The target was Cullin, a subunit of E3 ubiquitin ligase, from Mycobacteriaceae.

Target sequence: MDLVDPGAESPRETWLRLLLIRAGFPRPQTQIPVYDEYGQLVAVIDMGWAGIKVGVDYEGDHHRTDRRTFNKDIKRAEALTELGWTDVRVTVEDTEGGIIWRVSAAWQRRT

Starting nanobody: DVQLVESGGGLVQPGGSLRLSCAASESIFRNNPMAWYRQGPGEQRELVAVIFVDGTTHYADSVKGRFTISRDNAKNMVYLLMSNLRPEDTAVYYCNRITGRPWGQGTQVTVSS

Predicted complex (target, then binder):
Amino acid sequence: MDLVDPGAESPRETWLRLLLIRAGFPRPQTQIPVYDEYGQLVAVIDMGWAGIKVGVDYEGDHHRTDRRTFNKDIKRAEALTELGWTDVRVTVEDTEGGIIWRVSAAWQRRT
Amino acid sequence: DVQLVESGGGLVQPGGSLRLSCAASESIFRNNPMAWYRQGPGEQRELVAVIFVDGTTHYADSVKGRFTISRDNAKNMVYLLMSNLRPEDTAVYYCNRITGRPWGQGTQVTVSS
Repeated sequence: MDLVDPGAESPRETWLRLLLIRAGFPRPQTQIPVYDEYGQLVAVIDMGWAGIKVGVDYEGDHHRTDRRTFNKDIKRAEALTELGWTDVRVTVEDTEGGIIWRVSAAWQRRT
Repeated sequence: DVQLVESGGGLVQPGGSLRLSCAASESIFRNNPMAWYRQGPGEQRELVAVIFVDGTTHYADSVKGRFTISRDNAKNMVYLLMSNLRPEDTAVYYCNRITGRPWGQGTQVTVSS
């Protein structure tokens, strides 16, 4: 089974991608696979810019799930940080301005 | 080759006001959100305020309620009205689009009694 499902994007992810484009960021890559030093897939990031290791994930859809998913999310965040990624995690409670702000800050650090 | 010209900075007492202006080239300004950034002594440049083409605005928490960004799309101008200034607002202020390069010279704002 493919660990990457190209082209799959929820309506909330589409909204987020269009927000970033409207804010003036380059068009983000979507569904970005991240592998560790042993070649194992540690995460698929919703969207971002792999060249500067800035990702943006929408965090609303699956947080009611079982403990396996919760523990996997914790390990995912740790793995991304260890691999040098800044992953901006967006929820339904974030405003457009807050999202733009946090992504701009991540971008500024890398450019 | 000057694409961004910031102006309006100066020395002001705490509690005072200044209005910054930014003249941008059409290529930077047209159809882009515009922003003000600042860089204090020994600090990294930080985003202060953003204004979209449609006039929607966003601000850093540290300046919310005190600063107002605006734009004049006909003149390719961006403004930052700063009120109730504090010593920690001391910085060089820059305008640009969100992911912009190059930067202008900036305009120095110094808040000191």

All structures and outcomes described here were computed by a model, and none was measured in an experiment.

## Mutant 1: Pro33→Ile/His58→Tyr

Changing the binder at Pro33→Ile/His58→Tyr made it less likely to bind, by the model. Originally, Pro33 in CDR1 rested on the target's Ala23, and His58 in CDR2 lay against the target's Glu96 and Gly97. The mutant could not be placed reliably, so there were no new contacts to explain the loss. The starting design remained the reference.

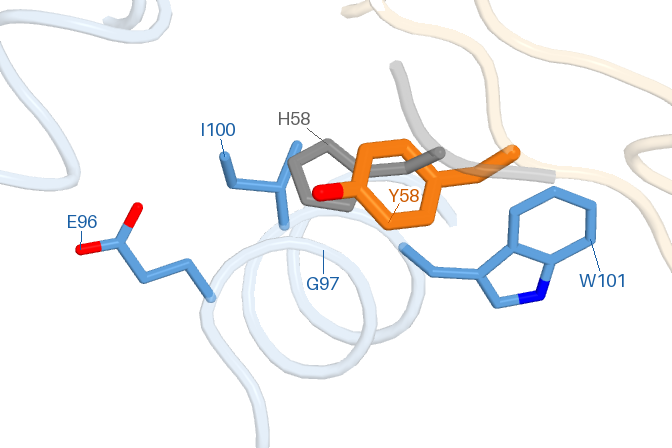
His58→Tyr, with the old side chain in gray, the new one in orange, and target residues Glu96, Gly97, Ile100 and Trp101 in blue. Throughout, dashed lines are the polar contacts of just the one model drawn; the discussion ignores those that don't recur across predictions.

## Mutant 2: Phe52→Leu

Phe52→Leu in CDR2 was favored by the calculation. The phenyl ring had touched the target's Arg22, Ala23 and Ile100, whereas leucine kept only Arg22. Elsewhere, the binder's Arg101 gained contact with the target's Thr111. A smaller hydrophobic side chain may have let the surfaces settle together more comfortably. This mutant became the reference.

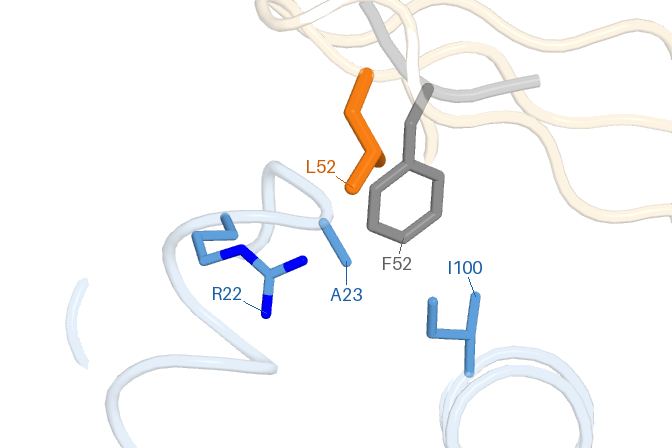
Phe52→Leu beside target residues Arg22, Ala23 and Ile100.

## Mutant 3: Pro33→Ile/Arg101→Gly

With Pro33→Ile/Arg101→Gly, the nanobody was predicted to bind more tightly. Ile33 kept proline's contacts with the target's Ala23 and Gly24 and also reached Phe25, a natural partner for a branched hydrocarbon. Gly101 in CDR3 gave up arginine's contact with the target's Thr111.

The whole binder also shifted. Its framework Tyr37 met the target's Gln108, and its Leu47 gained the target's Ser104 and Ala105 while losing a backbone hydrogen bond to Trp101. The binder's His58 lost both its packing and its hydrogen bond with the target's Glu96. Neither change could be credited alone, and both were carried forward.

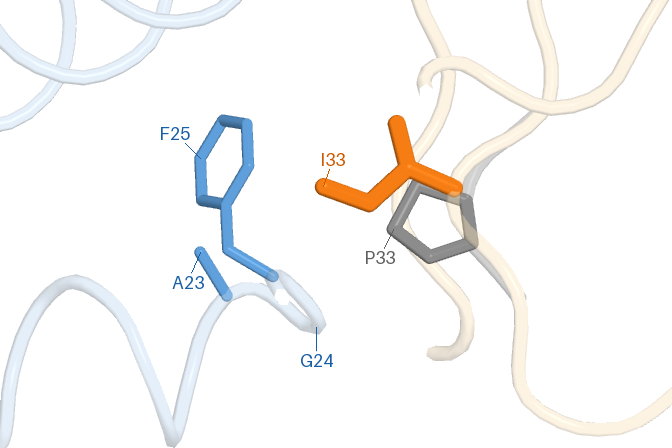
Pro33→Ile near target residues Ala23, Gly24 and Phe25, with the old binder overlaid on the new pose.

## Mutant 4: His58→Tyr

On its own, His58→Tyr made the new reference more likely to bind, by the model. Histidine had contacted Gly97 and Trp101 on a target helix, and tyrosine kept these while adding Ile100. Glycine leaves an open patch on a helix, and the larger ring probably covered it better while reaching the hydrophobic residues alongside. Tyr58 joined the reference.

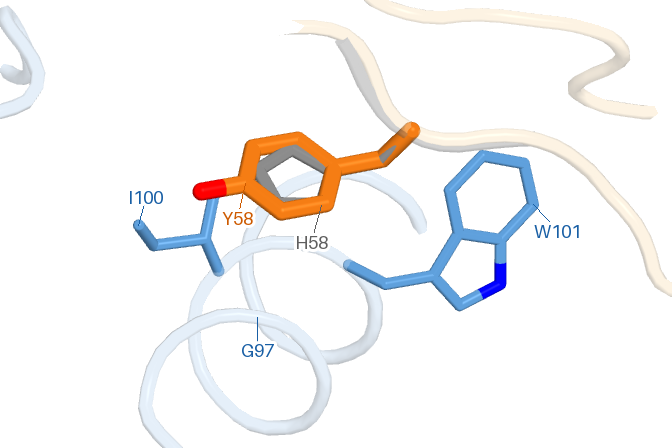
His58→Tyr with target residues Gly97, Ile100 and Trp101.

## Mutant 5: Ile33→Pro/Leu52→Phe

The calculation strongly disfavored Ile33→Pro/Leu52→Phe, which restored two starting residues. In the reference, Ile33 covered the target's Ala23, Gly24 and Phe25, and Leu52 now sat against Ala23. The mutant had no dependable pose. Both changes bordered the same target patch and may have disturbed its packing, but their effects could not be separated here. Neither was kept.

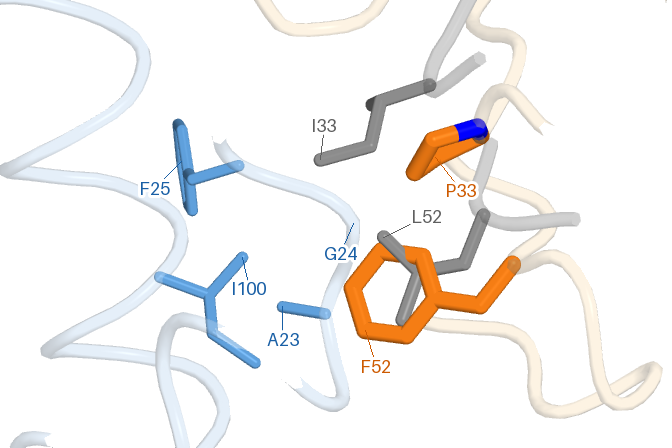
Ile33→Pro/Leu52→Phe with target residues Ala23, Gly24, Phe25 and Ile100.

## Mutant 6: Ile33→Asn

The Ile33→Asn mutant was predicted to bind much more weakly and was dropped. Isoleucine had lain across the target's Ala23, Gly24 and Phe25, while asparagine left the binder's placement uncertain. The side chains are similar in size, which suggested a problem of chemistry: an amide is costly to bury against a nonpolar patch without hydrogen-bond partners.

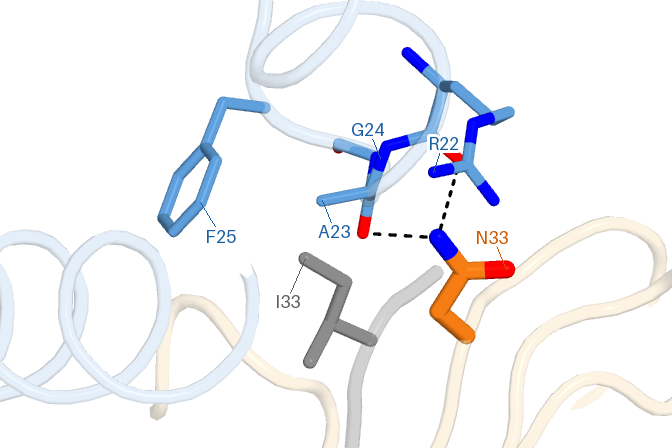
Ile33→Asn beside target residues Arg22, Ala23, Gly24 and Phe25.

## Mutant 7: Leu52→Phe

Leu52→Phe alone left the nanobody far less likely to bind, by the model. Leucine's contact with the target's Ala23 gave way to an unresolved pose, and the reference stood.

Phenylalanine had been accommodated in the starting design, so its effect seemed to depend on its neighbors. Like the first mutant, this one combined Phe52 with Ile33 and Tyr58. The ring may have fitted poorly in that company, which could explain why those two residues fared differently alongside Leu52.

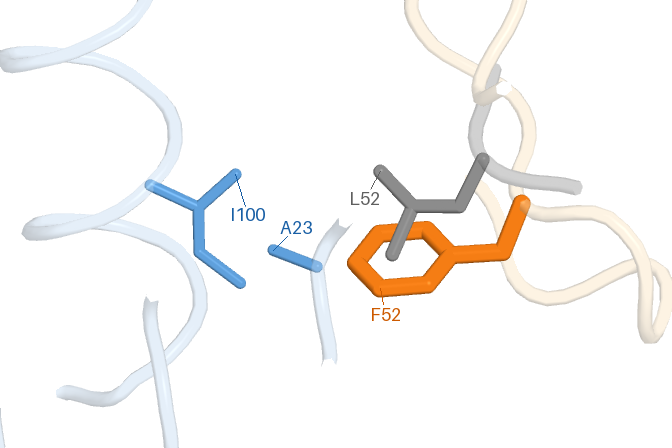
Leu52→Phe next to target residues Ala23 and Ile100.

## Mutant 8: Leu52→Arg

Leu52→Arg was heavily disfavored by the calculation. Arginine touched the target's Ala23 just as leucine had, so the contacts alone did not explain the drop. One possibility was the cost of putting a long, positively charged side chain against a nonpolar spot near the target's own Arg22. Leucine stayed.

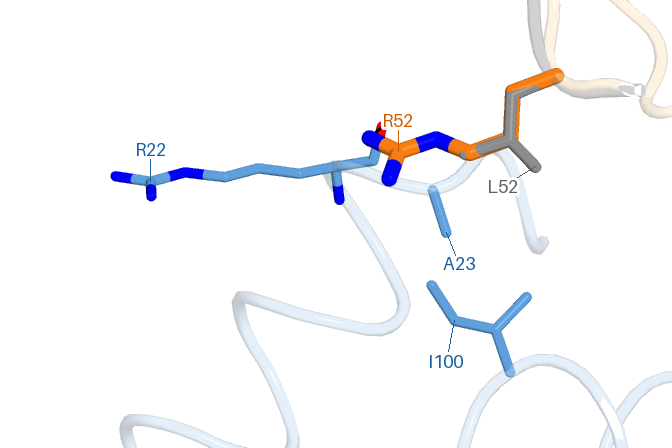
Leu52→Arg with target residues Arg22, Ala23 and Ile100.

## Mutant 9: Ile33→Trp

Predicted binding was far weaker after Ile33→Trp. In place of isoleucine's fit against the target's Ala23, Gly24 and Phe25, the model found no convincing arrangement. Hydrophobic character was apparently not enough, and the broad indole ring was probably too large for the space. The reference kept Ile33.

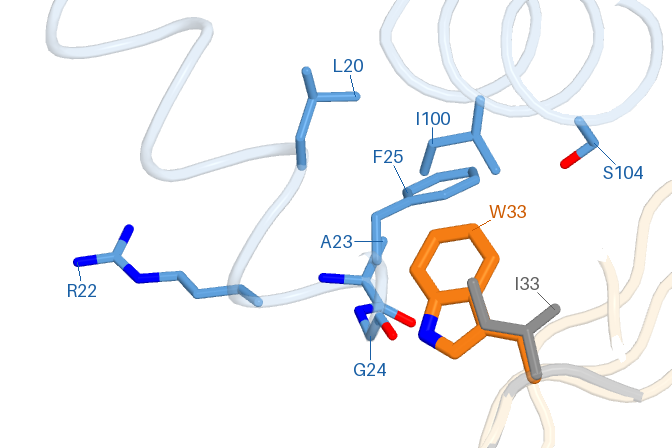
Ile33→Trp overlaid on the earlier design's pose, with target residues including Ala23, Gly24, Phe25 and Ile100.

## Mutant 10: Ile98→Trp

In CDR3, Ile98→Trp made binding much less likely, by the model. Isoleucine had sat between the target's loop residue Phe25 and helix residue Ser104. The tryptophan mutant could not be positioned with confidence, perhaps because so much bulk between loop and helix held the proteins apart. The change was discarded.

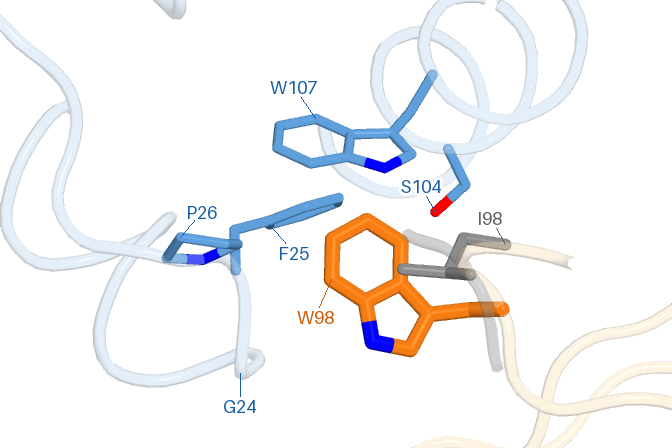
Ile98→Trp among target residues Gly24, Phe25, Pro26, Ser104 and Trp107.

## Mutant 11: Leu52→Met/Gly100→Asn

The pair Leu52→Met/Gly100→Asn was strongly disfavored by the calculation and was not retained. Leu52 had rested on the target's Ala23, while the binder's Gly100 only grazed the target's Thr111. No trustworthy pose emerged. Methionine's different shape or the loss of glycine's backbone freedom could have mattered, but neither change was tested alone.

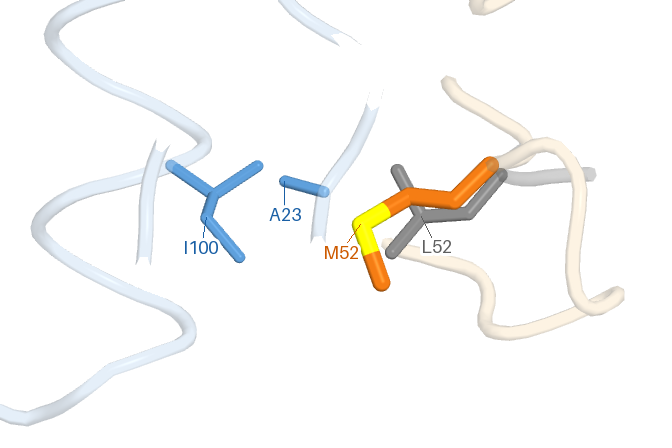
Leu52→Met beside target residues Ala23 and Ile100.

## Mutant 12: Leu52→Asn/Thr99→Phe

A nanobody carrying Leu52→Asn/Thr99→Phe was predicted to bind far more weakly. In the reference, Leu52 met the target's Ala23, and Thr99 lay against the target's Pro26 and Trp107. The mutant's contacts could not be read reliably. Added polarity at binder position 52, added bulk at 99, or both may have been responsible. The reference was unchanged.

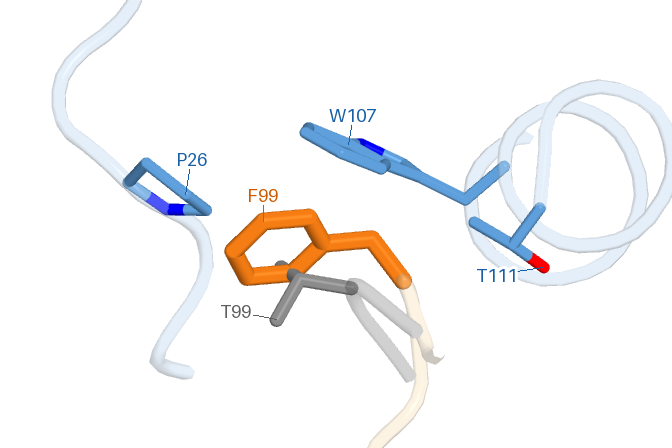
Thr99→Phe overlaid on the earlier design's pose, near target residues Pro26, Trp107 and Thr111.

## Mutant 13: Gly100→Leu

Gly100→Leu left the nanobody about as likely to bind as before, by the model. Leucine made fuller contact with the target's Thr111, which glycine had only brushed. That threonine ended the target chain, and covering such a peripheral spot may have been worth little. The binder kept Gly100.

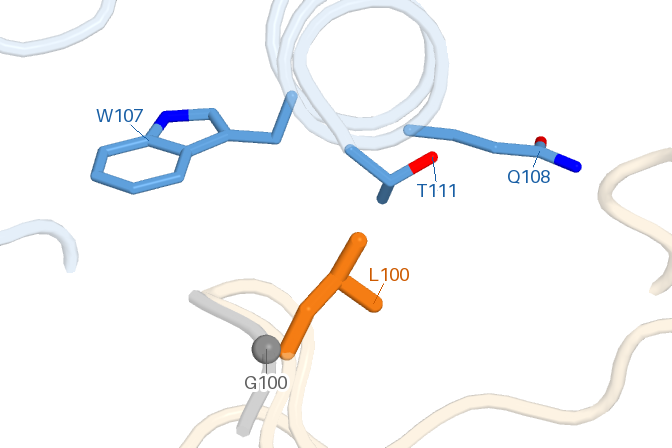
Gly100→Leu with target residues Trp107, Gln108 and Thr111.

## Mutant 14: Tyr58→Pro

The calculation sharply disfavored Tyr58→Pro. Proline still touched the target's Trp101 but lost tyrosine's contacts with Gly97 and Ile100. Its small ring probably could not span that face of the helix, and its constrained backbone may also have strained the binder's strand. Tyr58 remained in the reference.

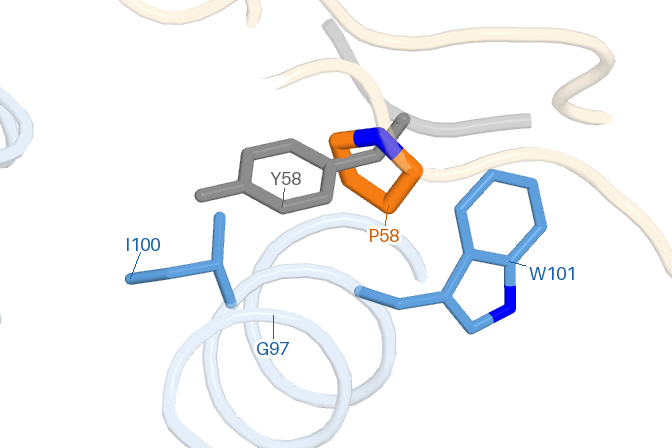
Tyr58→Pro facing target residues Gly97, Ile100 and Trp101.

## Mutant 15: Asp54→Ser

Asp54→Ser in CDR2 left predicted binding essentially unchanged. Neither side chain made lasting contact with the target, so removing the negative charge presumably altered little at the interface. The change was not carried forward.

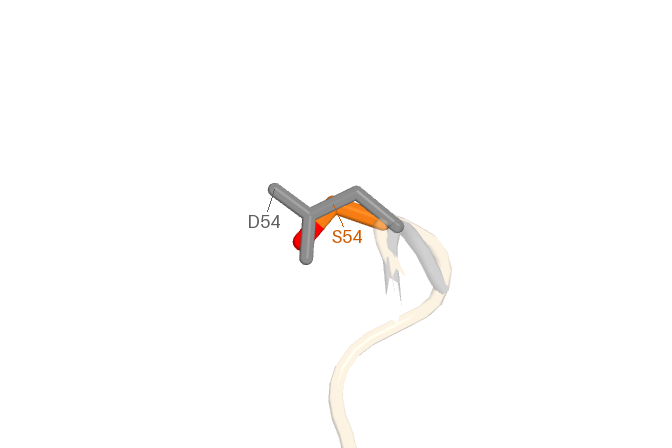
Asp54→Ser, with no target residue close enough to be drawn.

## Mutant 16: Ile98→Val

After Ile98→Val, the nanobody was predicted to bind more tightly. Valine touched the same target residues as isoleucine, Phe25 and Ser104, so no new partner accounted for the gain. Together with the tryptophan result, this suggested a cramped site better suited to a branched side chain one carbon smaller. This mutant became the reference.

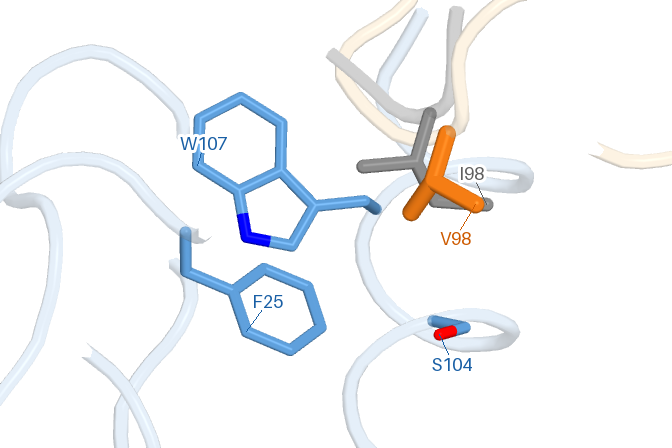
Ile98→Val near target residues Phe25, Ser104 and Trp107.

## Mutant 17: Thr57→Ala

Thr57→Ala was neither favored nor disfavored by the calculation to any clear degree. Although next to Tyr58 in the binder's sequence, this position had no consistent target contact as either threonine or alanine. The reference kept Thr57.

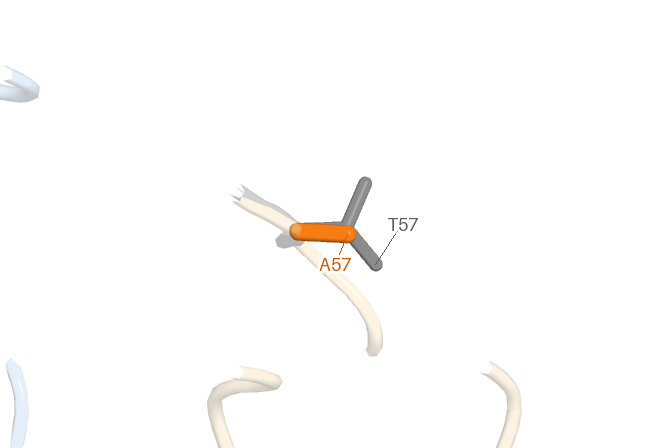
Thr57→Ala, with no target residue near enough to appear.

## The final design and what the target wants

The best design was mutant 16, which carried Pro33→Ile/Phe52→Leu/His58→Tyr/Ile98→Val/Arg101→Gly. By the model, it was far more likely to bind than the starting nanobody, although confidence in its predicted interface was moderate.

Final sequence: DVQLVESGGGLVQPGGSLRLSCAASESIFRNNIMAWYRQGPGEQRELVAVILVDGTTYYADSVKGRFTISRDNAKNMVYLLMSNLRPEDTAVYYCNRVTGGPWGQGTQVTVSS

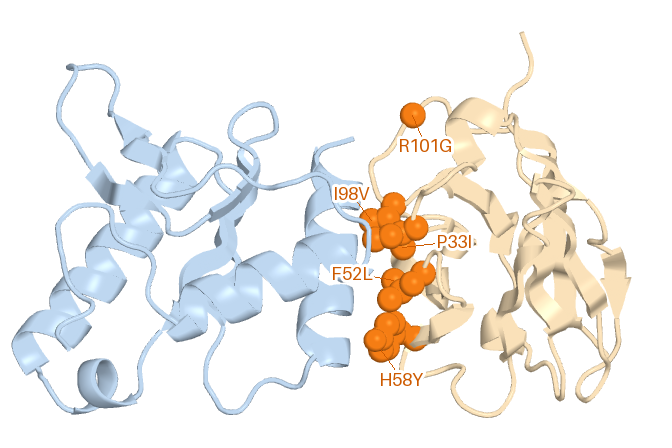
The final complex, with the target in pale blue, the binder in pale orange, and side chains that differ from the start as orange spheres.

The predictions favored a closely fitted, mostly hydrophobic surface covering the target's Ala23 to Pro26 stretch and its helix from Gly97 to Gln108. On the binder, they preferred medium-sized aliphatic side chains at 33 and 52, with isoleucine on the target's Ala23, Gly24 and Phe25, and leucine on its Ala23 and Ile100. They also favored an aromatic tyrosine at 58, across the target's Gly97, Ile100 and Trp101, and a compact valine at 98, between its Phe25 and Ser104.

The binder's Thr99 met the target's Pro26 and Trp107. Other supporting residues were never varied: the binder's Leu47, Val50 and Ala60 gathered around the target's Trp101, and its Tyr37 touched the target's Gln108.

The calculations argued against tryptophan at binder positions 33 or 98, asparagine at 33, phenylalanine or arginine at 52, and proline at 58. Single changes at 54, 57 and 100 made little difference. Overall, the predictions favored side chains sized to each patch, with a broad ring against the helix and compact, branched ones around the target's Ala23 and Phe25.